The target was the head-closure protein.

Target sequence: MQKIDTIVPKTQQLIWLNRNRMTKVLASSKRASNGALIVQQVKIPVGHAIEVGTLDGWMTRADFEALRTHNETTLSDFTLTLGSDVMQVIWDNISGIAIAGDDLYTLADGDETLTNVTMKFLTV

Starting minibinder sequence: SEDEALARRFLTPGEARLVMELLAVGLRRHPRAIRRILRENPPEELRIFFSNALEPARRRAARAAQ

The two are predicted to dock like this:
Amino acid sequence: MQKIDTIVPKTQQLIWLNRNRMTKVLASSKRASNGALIVQQVKIPVGHAIEVGTLDGWMTRADFEALRTHNETTLSDFTLTLGSDVMQVIWDNISGIAIAGDDLYTLADGDETLTNVTMKFLTV
Amino acid sequence: SEDEALARRFLTPGEARLVMELLAVGLRRHPRAIRRILRENPPEELRIFFSNALEPARRRAARAAQ
């Protein structure tokens, strides 16, 4: 089951987009004057980016607007559930727009169907 | 077509025609999304998809009847 806090999208077509591309180690390097590479590394304990989306799947306008409202009103952490994966997160409003999507038909008075929906979260 | 036959399974002929017109617009703008939705969703999900696509037209009809 896919669930964002208390919101269960009807279509259940969310994918954890960066599941296999996550970085949990912060590293930096510099060159010493003798050419040696100096590397410092630390584990990132929290604040991991979680990117979720539909890709070519779809979401209803009702669910998208509920999630948009949640983004605008819920500034504290909440539970993100993606099947068996359960995480405490906040919305990632730091790296730009946290939730976006495309109207499937681009109707003048608005679509009830969206595709390419994206949502960004940070673990806490 | 296979898509039209599936739409007519759940919809009146008029509703099916409107959905096919919307799908033509969607195919121009999001061809991969339309094709994936129609191919990879089971019939019960497609019924919701078609009904959701018709919601603006149904709301307009309801307002006109008031």
């Amino acid at each position: 089951m896919q669930k964002i806090d208390t919101i269960v999208p009807k279509t259940q077509q969310l994918i954890w987009l960066n599941r296999n591309r996550m970085t949990k180690v912060l590293a930096s390097s510099k060159r010493a004057s003798n050419g040696a590479l100096i590397v410092q590394q630390v584990k990132i304990p929290v604040g991991h980016a979680i990117e979720v989306g539909t890709l070519d799947g779809w979401m209803t306008r009702a669910d998208f607007e509920a999630l948009r409202t949640h983004n605008e009103t819920t500034l504290s952490d909440f539970t993100l559930t993606l099947g068996s994966d359960v995480m405490q997160v906040i919305w990632d409003n730091i790296s730009g727009i946290a939730i976006a999507g495309d109207d499937l038909y681009t109707l003048a008075d608005g679509d009830e169907t969206l595709t390419n929906v994206t949502m960004k979260f940070l673990t806490v | 077509s296979e898509d039209e036959a599936l739409a007519r399974r759940f919809l009146t002929p008029g509703e099916a025609r409107l959905v096919m017109e919307l799908l033509a617009v969607g195919l121009r703008r999001h061809p991969r999304a339309i094709r994936r939705i129609l191919r990879e969703n089971p019939p019960e999900e497609l019924r919701i998809f078609f009904s959701n696509a018709l919601e603006p037209a149904r709301r307009r009809a309801a307002r006109a009847a008031q």

All structures and outcomes described here were computed, and none was measured.

The first variant was V25P/N41S. Binder V25, in helix 2, had rested against target Y105, and the binder's loop residue N41 had hydrogen-bonded to target Q13. The prediction was a worse binder. No reliable bound structure emerged. Proline may have distorted the helix, or serine may have fallen short of Q13, but the two effects could not be separated.

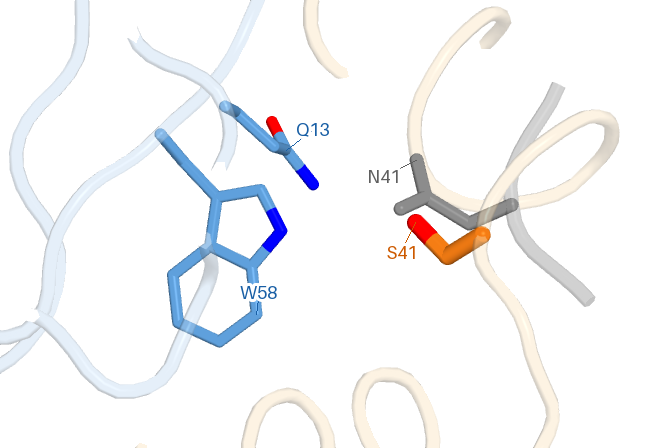
N41S beside target Q13 and W58, with the old side chain gray, the new one orange and target residues blue. The close-ups each come from a single predicted structure, whose polar contacts are dashed; the text follows the consensus of the predictions, so the two can differ.

E45V replaced a glutamate in binder helix 4 that only grazed target T11 and W58. Its computed effect on binding, judged against the starting design, was a large reduction. The variant could not be placed with confidence, and such slight original contacts did not explain the loss.

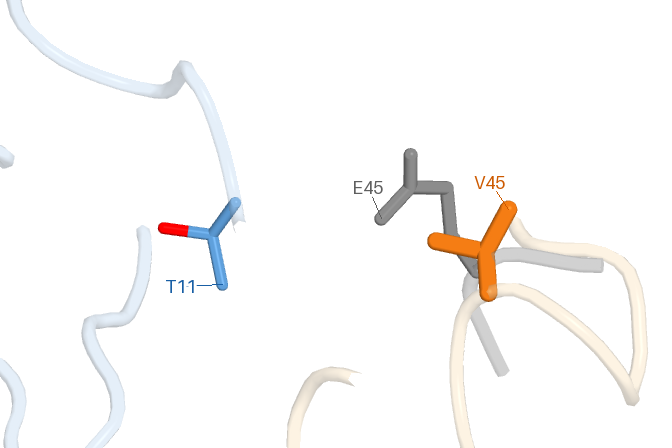
E45V, overlaid on the earlier pose, near target T11.

N41D put a carboxylate in place of the binder amide that bonded to target Q13. This variant was expected to bind far less tightly than the starting design. Its position on the target was uncertain. In these surroundings, the added negative charge may have been poorly accommodated.

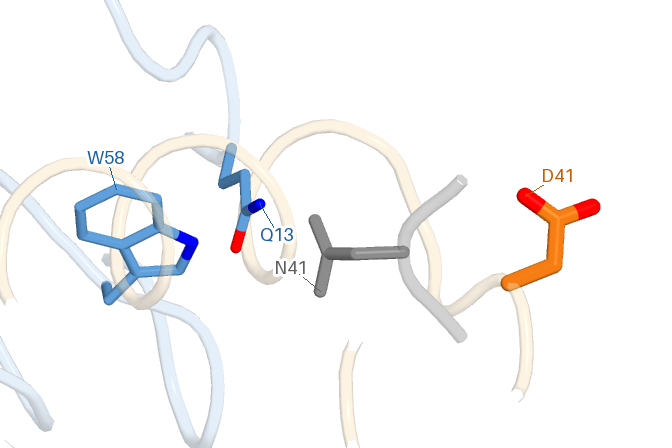
N41D, overlaid on the earlier pose, with target Q13 and W58.

In H30W/N52Y, the binder's loop histidine had touched target D102, L104 and T115 and hydrogen-bonded to the D103 backbone. Its helix 4 asparagine had bonded to target T113 and the E112 backbone. Severe impairment was the predicted result. No convincing complex was obtained, perhaps because one or both larger rings could not fit where smaller polar groups had met the target backbone.

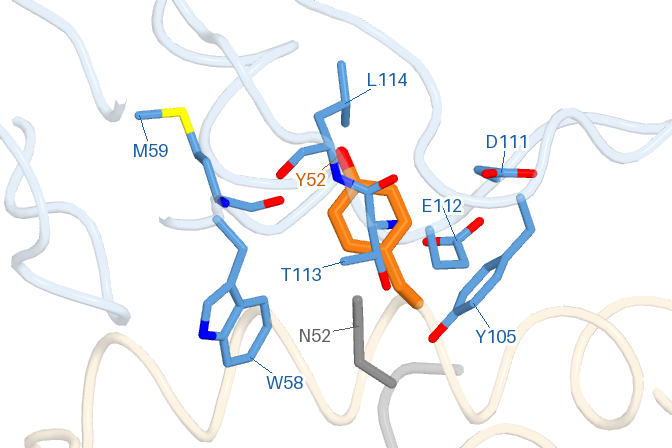
N52Y, overlaid on the earlier pose, among target W58, Y105, E112 and T113.

I34E changed a residue in binder helix 3 that lay against target L104. The replacement greatly weakened modelled binding. It left no dependable pose, plausibly because a carboxylate beside leucine would lose water without gaining a polar partner.

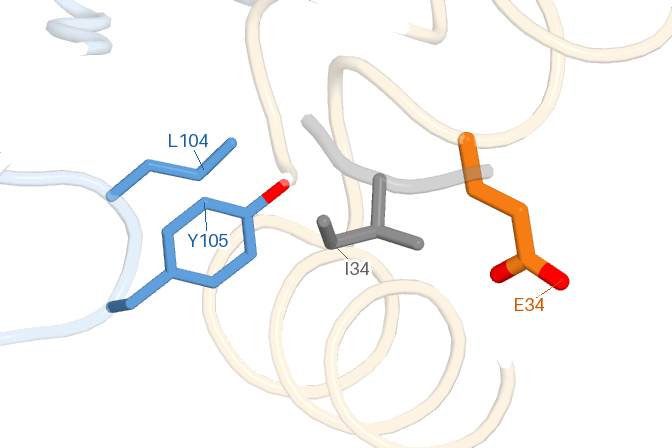
I34E, overlaid on the earlier pose, beside target L104 and Y105.

R36K/I48Y altered binder R36, which met target D56 from helix 3, and binder I48, which met target W58 from helix 4. The calculation gave a much worse binder. The bound arrangement was unresolved. Tyrosine may have crowded W58, although the lysine could also have contributed.

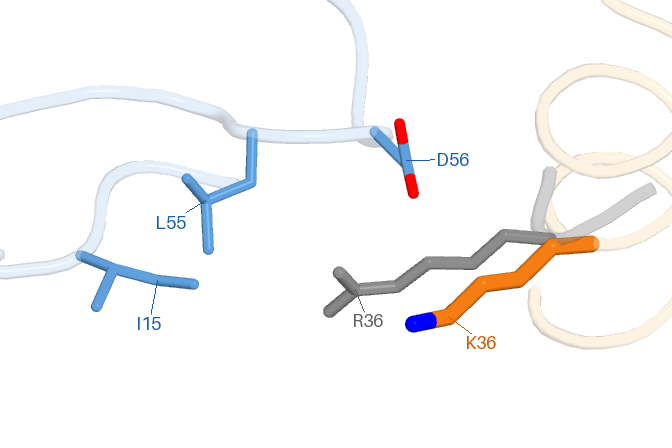
R36K, overlaid on the earlier pose, near target I15, L55 and D56.

L22I/I48V reshaped a helix 2 leucine touching target Y105 and L107 and shortened the binder side chain against target W58. The predicted effect was a large improvement, and this variant became the working design. Binder I22 kept Y105 but lost L107, while V48 still met W58. Elsewhere, binder L23 reached target Y105, N41 hydrogen-bonded to target W58, and P56 touched target D109. Small changes in hydrophobic shape may have let the helices settle better, though neither replacement could be credited alone.

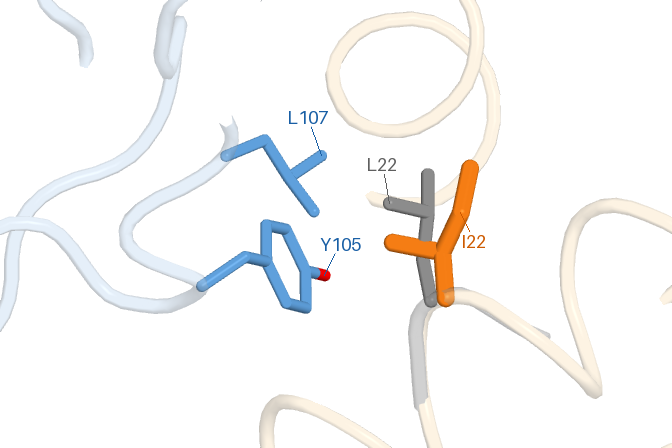
L22I beside target Y105 and L107.

L23F/R59Q changed binder L23, the helix 2 contact with target Y105, and binder R59, which formed a salt bridge from helix 4 to target E112. The variant was expected to bind much less tightly than the working design. It had no trustworthy placement. Crowding by phenylalanine and loss of the charge pair were both possible causes.

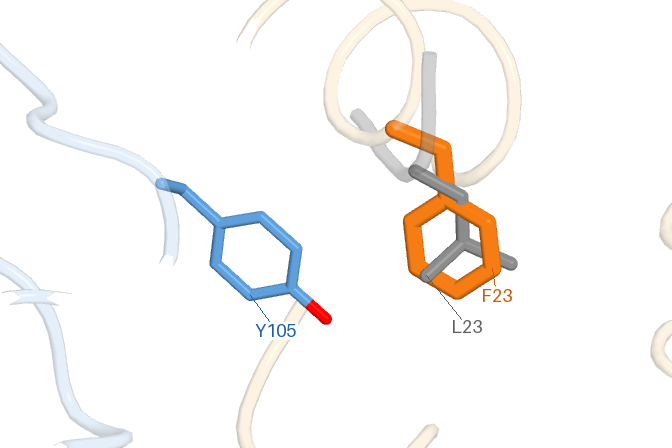
L23F beside target Y105.

N41Q/A53G lengthened the binder loop residue bonded to target Q13 and W58 and removed a helix 4 methyl group lying against target Y105. The model indicated a major impairment. The complex remained uncertain, but glutamine may have overshot its partners, and glycine may have loosened the helix.

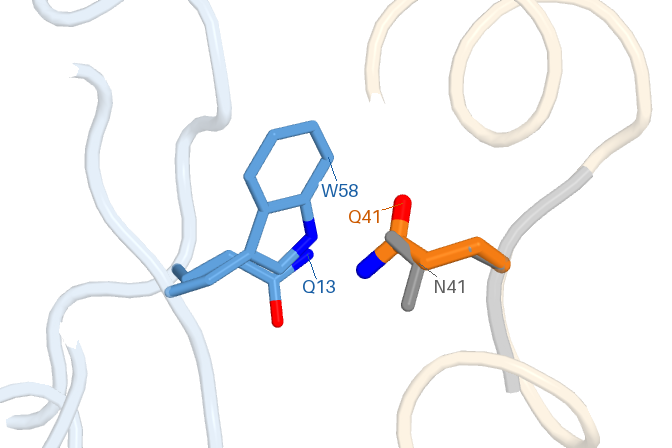
N41Q, overlaid on the earlier pose, with target Q13 and W58.

P56D replaced a proline in binder helix 4 that touched target D109. It greatly strengthened predicted binding and joined the working design. The new aspartate lay against target Y105, L107, D111 and E112 and hydrogen-bonded to the E112 backbone. Binder R59 gained a bond to the target G110 backbone, binder R60 traded its salt bridge with target D109 for contact with L107, and binder A53 drew away from target Y105. Removing proline probably let the helix fit this loop better, outweighing the like charges now close together: binder D56 near target D111 and E112, and binder E55 near E112.

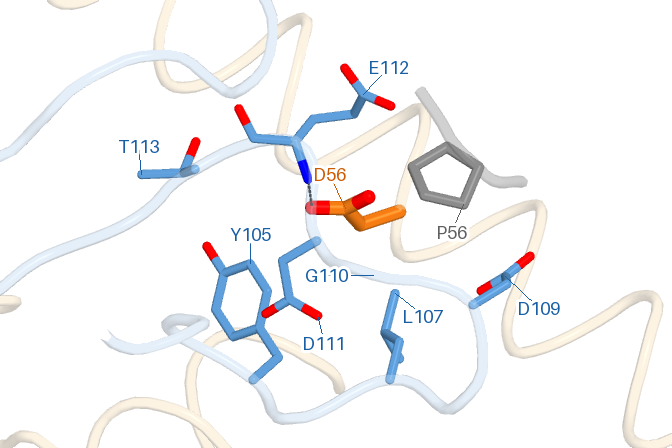
P56D among target Y105, L107, D109, D111 and E112.

A33K/R60I replaced a helix 3 alanine touching target D56 and T115, and the helix 4 arginine resting on target L107. Relative to the working design, the computed effect was a large reduction in binding. Binder K33 kept only target D56, and I60 still met target L107. Binder R36 gained a salt bridge to target D56, but L23 and V25 lost target Y105, and H30 lost target D102. These scattered losses suggested that the binder had shifted.

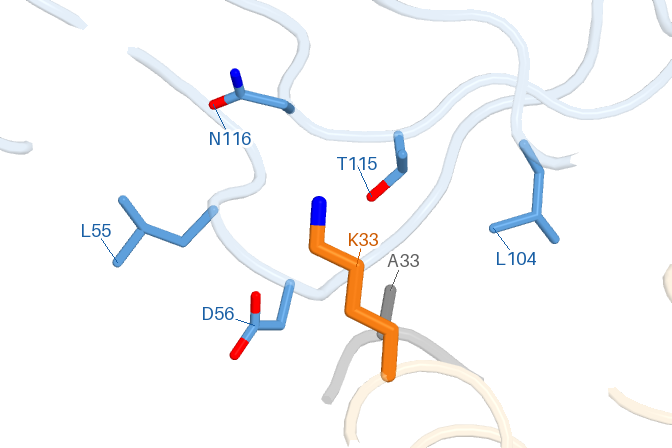
A33K near target D56, L104 and T115.

A53M enlarged a helix 4 residue that now scarcely reached target Y105. This variant was expected to bind less tightly than the working design. Methionine did pack against Y105, but binder L23 lost its contact with that ring, so the longer side chain may have displaced a more useful interaction.

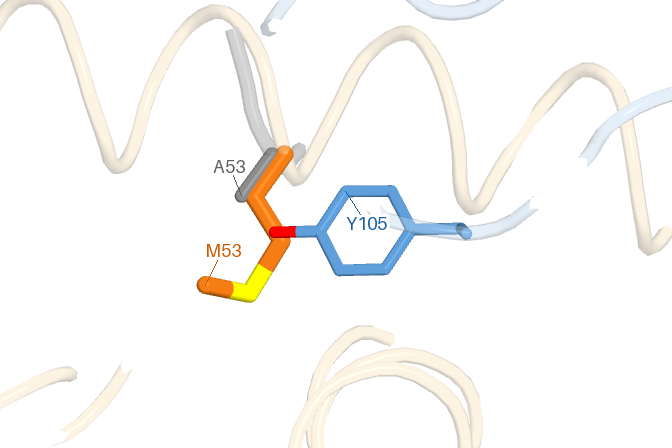
A53M beside target Y105.

D56N/R63K changed two helix 4 residues: binder D56, nestled against target Y105, L107, D111 and E112, and binder R63, which touched target A108. A large impairment was predicted. Binder N56 kept the aspartate's packing and backbone bond without its charge, K63 formed a salt bridge with target D109, and R29 bonded to target T106. However, binder R59 lost its bond to target G110, and R60 left target L107. The aspartate may have helped position those arginines, although the lysine's share was unknown.

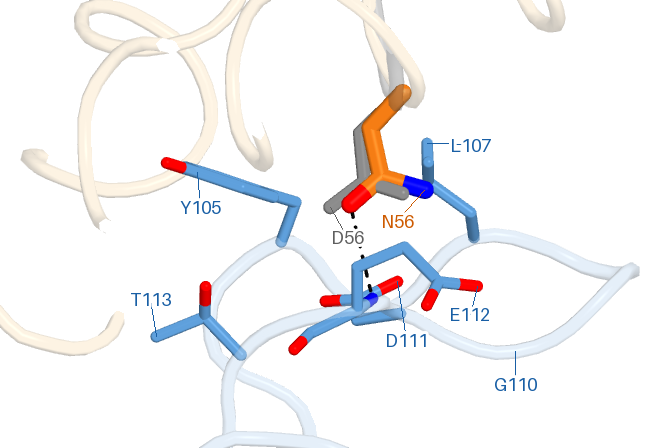
D56N among target Y105, L107, G110, D111 and E112.

N41D/E45V combined two earlier replacements. In the working design, binder N41 hydrogen-bonded to target Q13 and W58 and lay against the latter, while binder E45 touched target T11 and bonded to Q13. The pair strengthened modelled binding and was carried forward. Binder D41 kept both hydrogen bonds, V45 settled against target W58, and R36 reached target G57. Each replacement had been strongly unfavorable alone in the starting design. Removing E45 may have made room for a negative charge at 41, or the intervening replacements may have changed the setting.

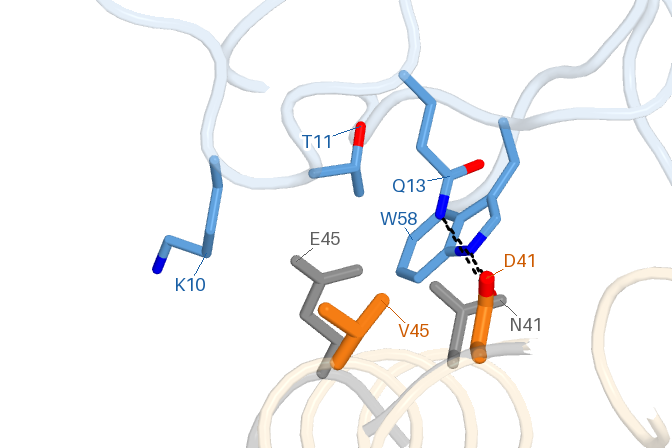
N41D/E45V with target K10, T11, Q13 and W58.

I22F introduced a ring at a helix 2 position touching target Y105. The prediction was a far worse binder. Binder F22 reached both target Y105 and L107, and R59 gained a salt bridge to target D109, but binder D56 lost Y105. Despite adding contacts, the bulky ring may have disturbed the fit of helix 4.

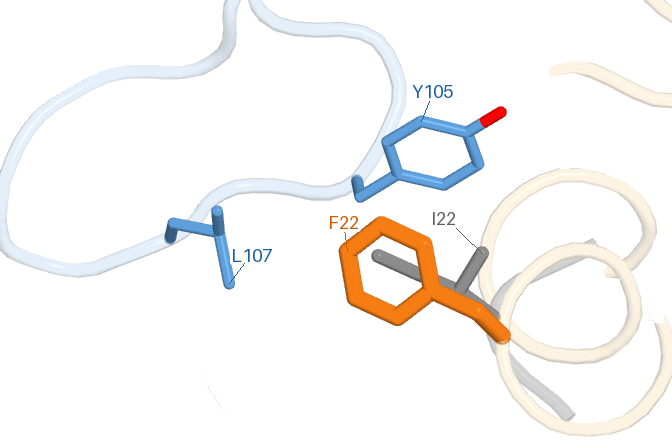
I22F beside target Y105 and L107.

A53Q/D56E lengthened two helix 4 residues, binder A53 at the edge of target Y105 and binder D56 bonded to the target E112 backbone. The computed effect on binding was a large reduction. No reliable structure resulted, possibly because there was little room for longer side chains against this loop.

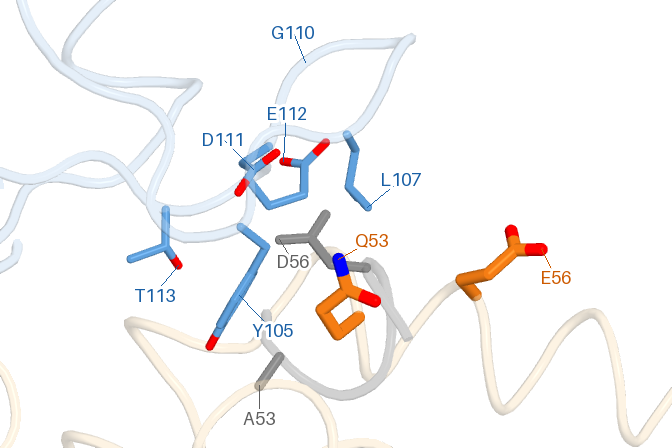
A53Q/D56E, overlaid on the earlier pose, with target Y105, L107, D111 and E112.

The best design overall carried L22I/N41D/E45V/I48V/P56D. Its interface was modelled with confidence, and it was predicted to bind far better than the starting design.

Final sequence: SEDEALARRFLTPGEARLVMEILAVGLRRHPRAIRRILREDPPEVLRVFFSNALEDARRRAARAAQ

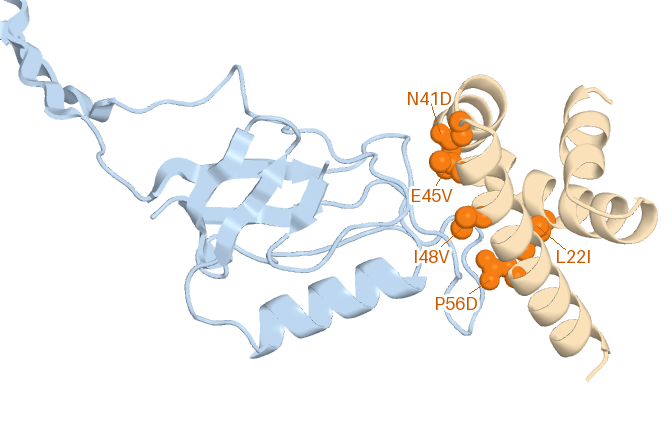
The final complex, with the target pale blue, the binder pale orange and side chains that differ from the start as orange spheres.

The predictions favored modestly sized hydrophobic side chains around the target's aromatic residues: binder I22, L23 and V25 at target Y105, and binder I37, V45 and V48 at target W58. Binder F49 spanned target W58 and L104, with binder I34 also covering L104. Compact polar residues supplied hydrogen bonds, from binder D41 to target Q13 and W58, and from binder H30, N52 and D56 to the target backbone. Binder R32, R59 and R63 paired with target D56, E112 and D109, respectively.

On the binder, the predictions disfavored a ring at 22, a negative charge at 34, a long side chain at 53 and proline at 56. Larger aromatic residues at 23, 30, 48 and 52, and asparagine or glutamate at 56, also fared poorly, though only tested alongside other replacements. D41 and V45 were favored as a pair in the later design. Overall, a close fit to the target's loops appeared to matter more than added bulk or an extra salt bridge.